# Designing a minibinder for an Arm DNA-binding domain-containing protein

Our target is an Arm DNA-binding domain-containing protein from Tenacibaculum aiptasiae.

Target sequence: MSMKLSVLFICNRSKINKKGFCPMKCRITYNKKRREFTTGVFINPNHWGSKKQMLLKKVENSKIVNSKLSLTIQLIVKAIYLLRELINDQKNS

Starting binder: MKKKYEILSKYSHEKYGKIVLALVKTKKGYLLLVAYKSDMSEEEVNKIVEKIEKEVEKEYKKYTKKERENAKLAEKAFKGVFDIFFGEE

Structure prediction before any mutation:
């Protein structure tokens, strides 16, 4: 079984704003290559479950934030699919 | 059938040409994220969109109904993957 894709959401506590909210980055690792981008999501790091990769469900806005993280993963998977299809169509036809 | 395209980003690669990332509004009101080569005819692009629409239609309502609201996130995710596939920087 080949594990080619990994997606990690990172709350960088060193970048916490004055209200205690932390910007969230997304790290894509695919075929040992890595890229990061800012999601535009800010969260309270005390409510972030880094192992589960989601906000605690009891937090008021957790459903909205967790849905946006799930969408981010779906967008990455779709992007991989789209680019693989385009590359395969160009291979020595 | 005439499709309405919203172009989000364009990418260039010396080997693979120009790739366009777009949102397409289907007749059923869904937004589809599609990628196509800029040298494809409108007819070819429309066929790709129809194929994707049919393949993901049942999942579209579940996962992508908010894609327009998060178009910038979609662009960032696609650029990240594009750079993994083709990035020299």
């Amino acid at each position: 079984m080949s594990m080619k894709l990994s997606v990690l959401f990172i709350c960088n506590r060193s970048k916490i704003n004055k209200k205690g909210f932390c910007p969230m980055k997304c790290r894509i690792t695919y075929n040992k290559k890595r890229r990061e981008f800012t999601t535009g999501v800010f969260i309270n790091p005390n409510h972030w479950g880094s192992k589960k990769q989601m906000l605690l469900k009891k937090v008021e806005n957790s459903k909205i934030v967790n849905s946006k993280l799930s969408l981010t993963i779906q967008l990455i998977v779709k992007a991989i699919y789209l680019l693989r299809e385009l590359i395969n169509d160009q291979k020595n036809s | 059938m005439k499709k309405k395209y919203e172009i989000l980003s364009k990418y260039s690669h010396e080997k693979y040409g120009k790739i366009v990332l777009a949102l397409v509004k289907t007749k059923k009101g869904y937004l589809l994220l599609v990628a196509y080569k800029s040298d494809m005819s409108e007819e070819e692009v429309n066929k790709i969109v129809e194929k994707i629409e049919k393949e993901v239609e049942k999942e579209y309502k579940k996962y992508t109904k908010k894609e327009r609201e998060n178009a910038k996130l979609a662009e960032k995710a696609f650029k990240g993957v594009f750079d993994i596939f083709f990035g020299e920087e």

Every structure and binding effect here is computed, not measured.

## 1. I84L

We begin in the binder's third helix, where I84 rests against the target's I28, Y30, K33 and R35. Predicted affinity following I84L turns out about the same. Leucine keeps those partners, adds T29 and R34, and makes a backbone hydrogen bond to K33. Either greasy side chain seems to fit, and we keep the starting design.

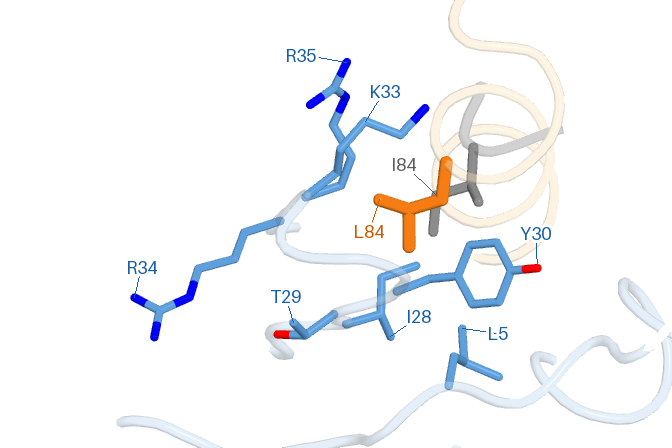
I84L near target I28, Y30, K33 and R35, with the old side chain gray, the new one orange and target residues blue. Only one of the repeated predictions is pictured each time, with dashes for its possible hydrogen bonds; the text follows the consensus of the predictions, so the two can differ.

## 2. I84E

Now the same isoleucine becomes glutamate. For the target, I84E is predicted to be strongly unfavorable, and no reliable pose emerges. Despite the nearby target K33 and R35, burying a charge against I28 and Y30 probably costs too much.

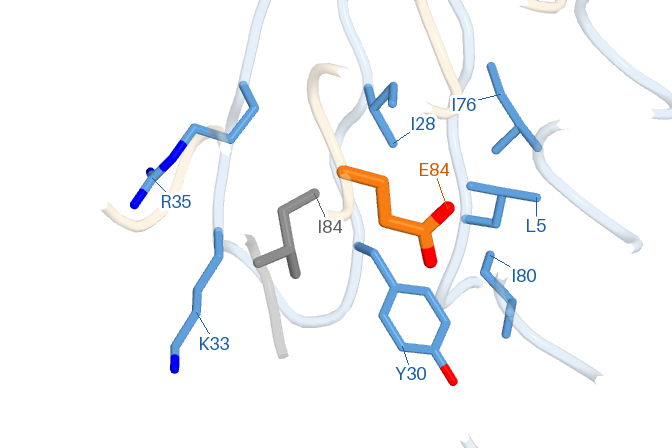
I84E laid onto the earlier pose, near target I28, Y30, K33 and R35.

## 3. E67M/L73E

Binder E67, in the second helix, has no lasting target contact, while L73, in the third, touches the target's K68, T72 and L75. Following E67M/L73E, this binder is expected to bind about as tightly as before. Methionine reaches L75, which the new glutamate only grazes. The effects may cancel, and neither replacement is kept.

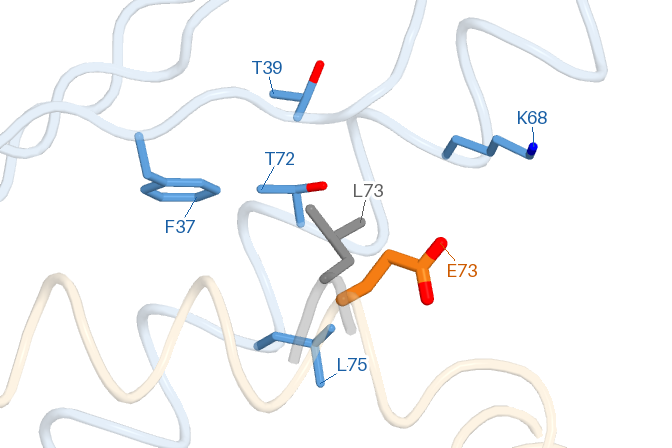
L73E near target K68, T72 and L75.

## 4. G80A

Binder G80, in the third helix, just brushes the target's I28 and R35. We examine binding for G80A, and the prediction is parity with the best design so far. The added methyl meets target F37, apparently too small a gain to matter. Glycine stays.

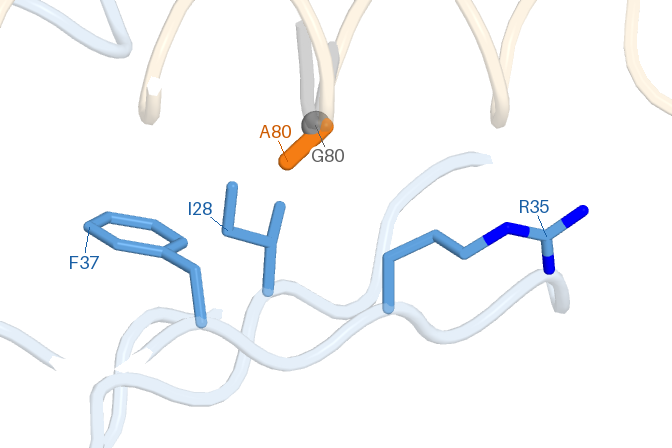
G80A near target I28, R35 and F37.

## 5. V81I

Next door, binder V81 sits against the target's I76, A79, I80 and L83. Computed affinity following V81I is essentially unchanged. Isoleucine holds all four and adds I28, so this design seems to have room for the extra carbon without profiting from it. We keep valine.

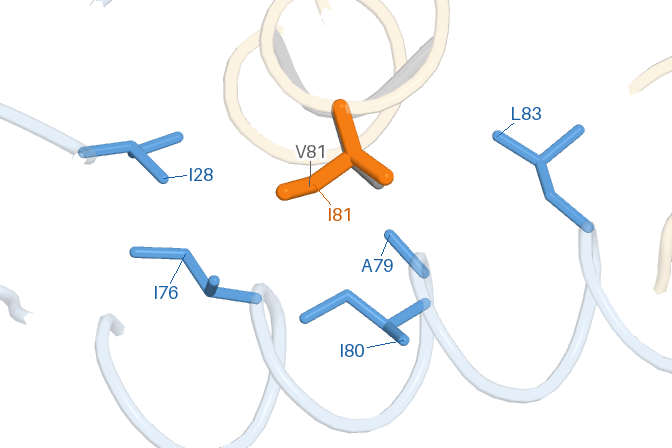
V81I among target I28, I76, A79, I80 and L83.

## 6. A35M

On the binder's third strand, A35 touches target L82. A35M is modelled as unfavorable for binding. Methionine contacts target L83 instead, while binder L73 and A77 each lose a partner. The longer side chain may disturb the neighboring helix's fit, and we drop it.

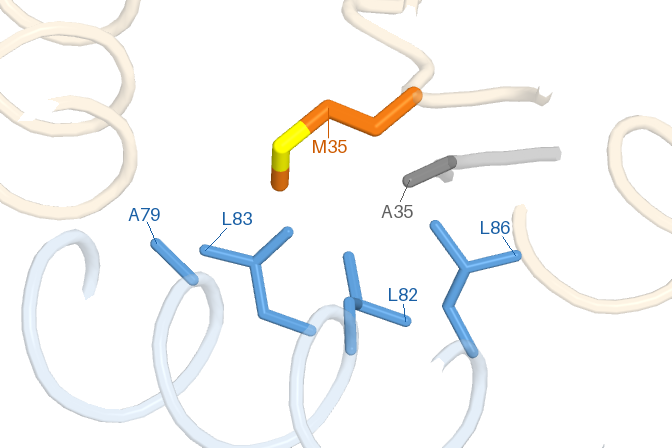
A35M near target A79, L82, L83 and L86.

## 7. Y16N

Binder Y16 lies in a loop, against the target's I87 and Q90. Following Y16N, the binder is predicted to bind much more tightly. Asparagine hardly reaches Q90, but binder L21 now meets target L83, and binder L33 meets L75 and A79, as the third helix gives up some contacts. Perhaps removing the ring lets the sheet settle against the target. This mutant becomes the best design so far.

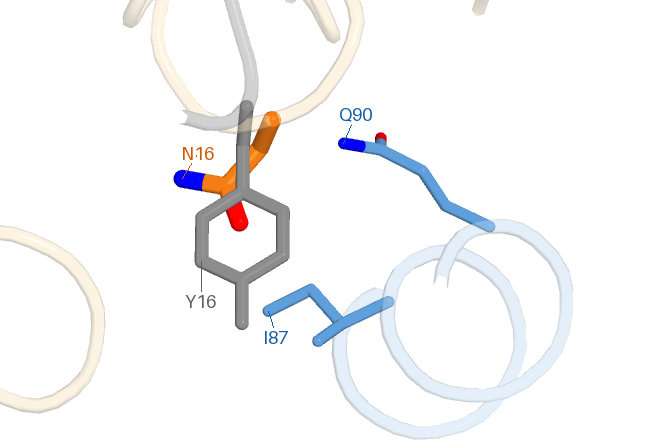
Y16N near target I87 and Q90.

## 8. L32S/A77W

Binder L32, on the third strand, grazes target L75, and A77, in the third helix, nestles against target F37 and I76. For L32S/A77W, the computed result is a large loss, with no trustworthy pose. Tryptophan may overfill the site, or serine may weaken the binder's fold; we cannot separate them. Both are dropped.

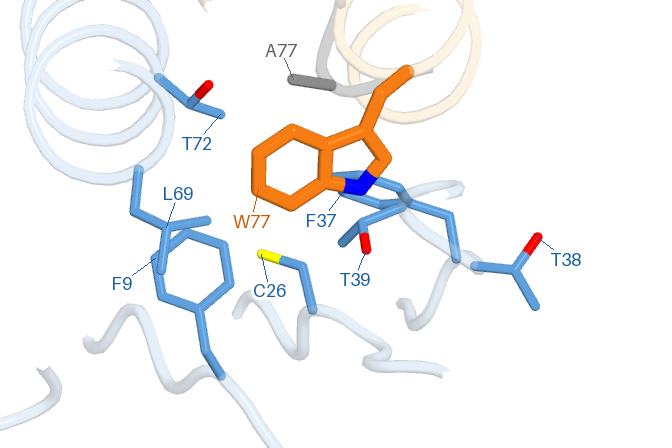
A77W laid onto the earlier pose, near target F37, T38, T39 and T72.

## 9. A77V

Now that alanine alone, beside target F37 and I76, becomes valine. Predicted affinity turns out lower. Valine keeps both partners and adds L75, but binder L21 loses target L83. The site probably prefers a small residue, and a branched one also suits a helix less well. Alanine stays.

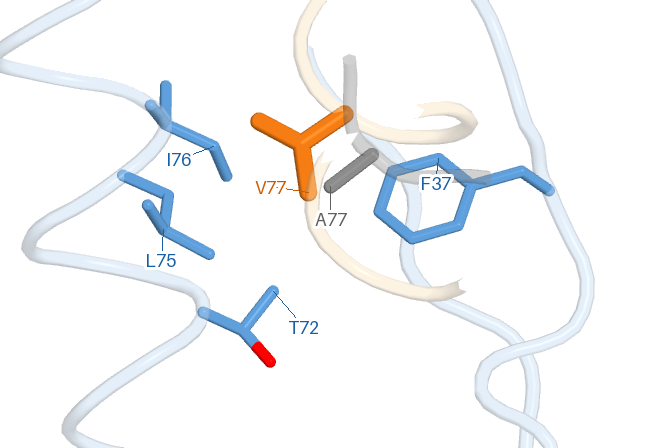
A77V near target F37, T72, L75 and I76.

## 10. D83F/E89L

Binder D83, in the third helix, leans on target R35, and the terminal E89 skims target K33. D83F/E89L comes out strongly unfavorable in the prediction, with no dependable pose. Removing two acids beside basic target residues is a plausible cause, though we cannot assign it to either replacement. We keep the acids.

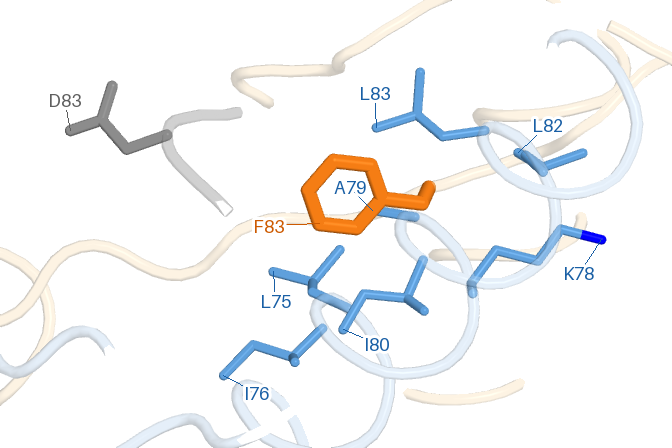
D83F laid onto the earlier pose, with target residues including A79, I80, L82 and L83.

## 11. E59K/I84L

Binder E59, in the first helix, makes glancing contact with target Q74, while I84 touches target I28, Y30 and R35. Following E59K/I84L, we expect tighter binding than with the best design so far. Lysine finds no stable partner, and leucine adds target K33. The pose shifts, bringing binder L21 onto target L86 and binder L33 onto L82 and L83.

I84L was neutral in the starting design, but neither replacement is tested alone in this one, so the credit goes to the pair. Both are carried forward with Y16N.

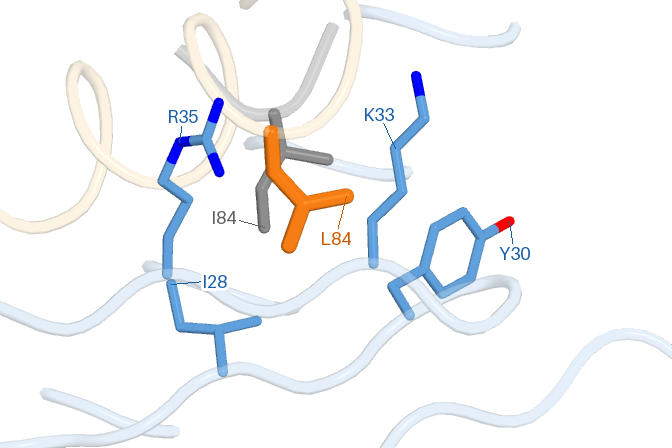
I84L near target I28, Y30, K33 and R35.

## 12. V81L

Binder V81 now contacts the target's I76, A79 and I80. Examining V81L, we find a large predicted loss of binding. Leucine gains I28 but loses A79, the pose moves, and binder L33 and A35 leave target L83 and Q90. The larger side chain may push the surfaces out of register, so we drop it.

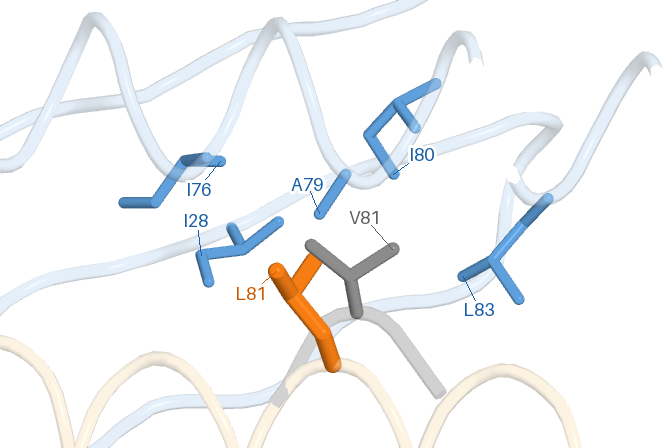
V81L among target I28, I76, A79, I80 and L83.

## 13. V81I

We try isoleucine again at that valine, beside target I76, A79 and I80. Modelled affinity this time is much lower. Isoleucine keeps all three and adds I28, yet binder L33, A35 and E67 lose target L82, Q90 and L75, respectively. The present arrangement seems to lack the room the starting design had, and valine stays.

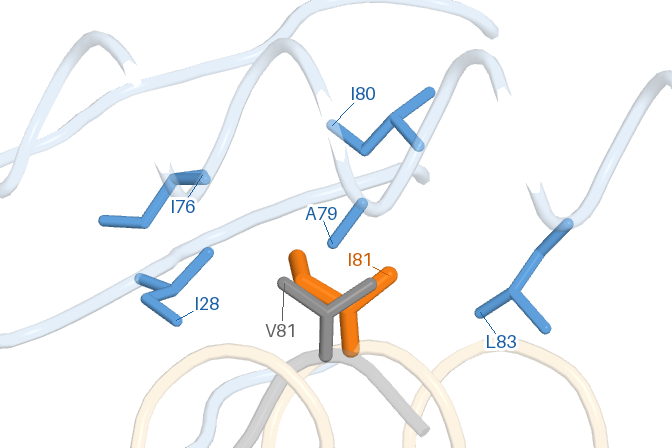
V81I among target I28, I76, A79, I80 and L83.

## 14. Y63M

In the binder's second helix, Y63 lies against target K78. Y63M is computed to be unfavorable for binding. Methionine holds no steady contact, and binder L33 slips off target L82 and L83. The ring may brace this edge by lying along the lysine's carbon chain. We retain tyrosine.

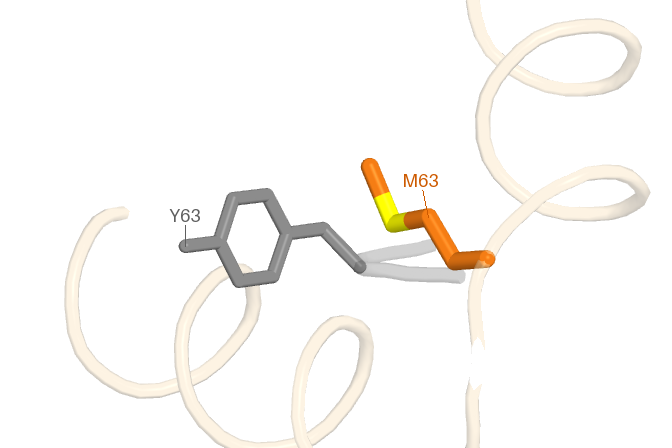
Y63M, with the old binder laid onto the new pose and no target residue close enough to draw.

## 15. F78L/L84F

In the third helix, binder F78 covers target L75, K78, A79 and L82, while L84 meets target I28, Y30, K33 and R35. Following F78L/L84F, the binder is predicted to bind far less tightly, and its placement is uncertain. Shrinking one side chain could leave a gap, and enlarging the other could crowd its site; either might be responsible. Neither is kept.

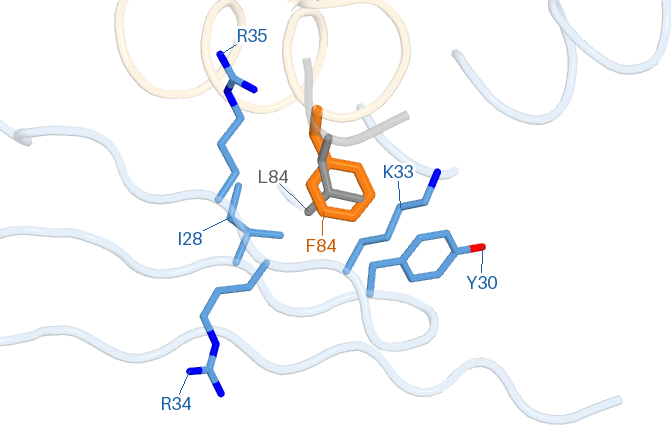
L84F near target I28, Y30, K33, R34 and R35.

## 16. L84Q

Here binder L84 alone, against target I28, Y30, K33 and R35, becomes glutamine. The predicted result is a large loss relative to the best design so far, without a convincing pose. Glutamine is uncharged, so together with glutamate it suggests that polarity itself suits this site poorly. Leucine stays.

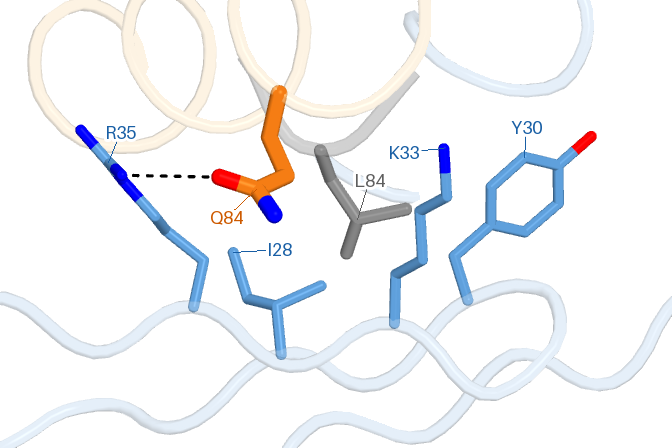
L84Q near target I28, Y30, K33 and R35.

## 17. F86H

At the end of the third helix, binder F86 rests on the target's L83 and I87. Predicted affinity following F86H turns out much lower. Histidine keeps no lasting contact, and the pose shifts. Its smaller, more polar ring probably covers these greasy residues poorly, so we keep phenylalanine.

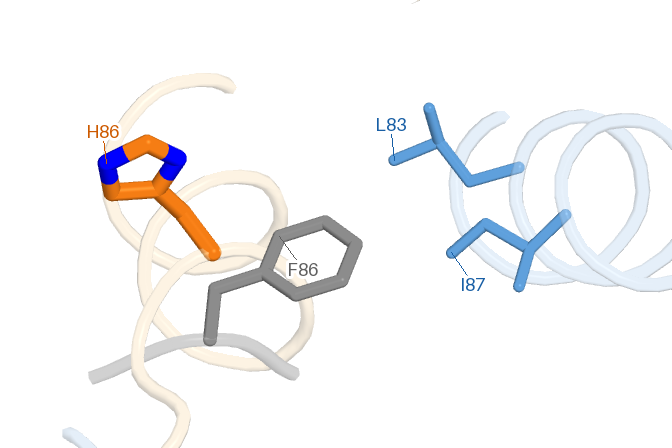
F86H near target L83 and I87.

## What this target wants

The best design overall is Y16N/E59K/I84L, predicted to bind far better than the start, with a confidently modelled interface.

Final binder: MKKKYEILSKYSHEKNGKIVLALVKTKKGYLLLVAYKSDMSEEEVNKIVEKIEKEVEKKYKKYTKKERENAKLAEKAFKGVFDLFFGEE

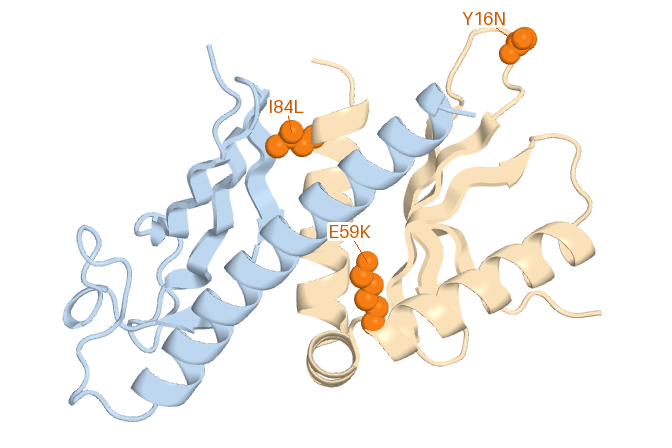
The whole final complex, with the target pale blue, the binder pale orange and side chains that differ from the start as orange spheres.

The predictions favor a hydrophobic face on the binder's third helix. Binder F78, V81, F82, F85 and F86 cover the target's helical surface from L75 to I87, while binder L21, L33 and A35 add packing from the sheet around target L82, L83, L86 and Q90. Around the rim, binder Y63 and E67 meet target K78, K76 hydrogen-bonds to target T38, and E89 forms a salt bridge with target R35, though only the tyrosine is tested alone.

On the binder, the predictions favor leucine or isoleucine at 84, against target I28 and Y30, with valine at 81, phenylalanine at 86, tyrosine at 63 and alanine at 35 and 77. Loop position 16 does better with asparagine than with tyrosine. They argue against polar side chains at 84 and 86, against extra bulk at 35, 77 and, in the final arrangement, 81, and against removing both acids at 83 and 89.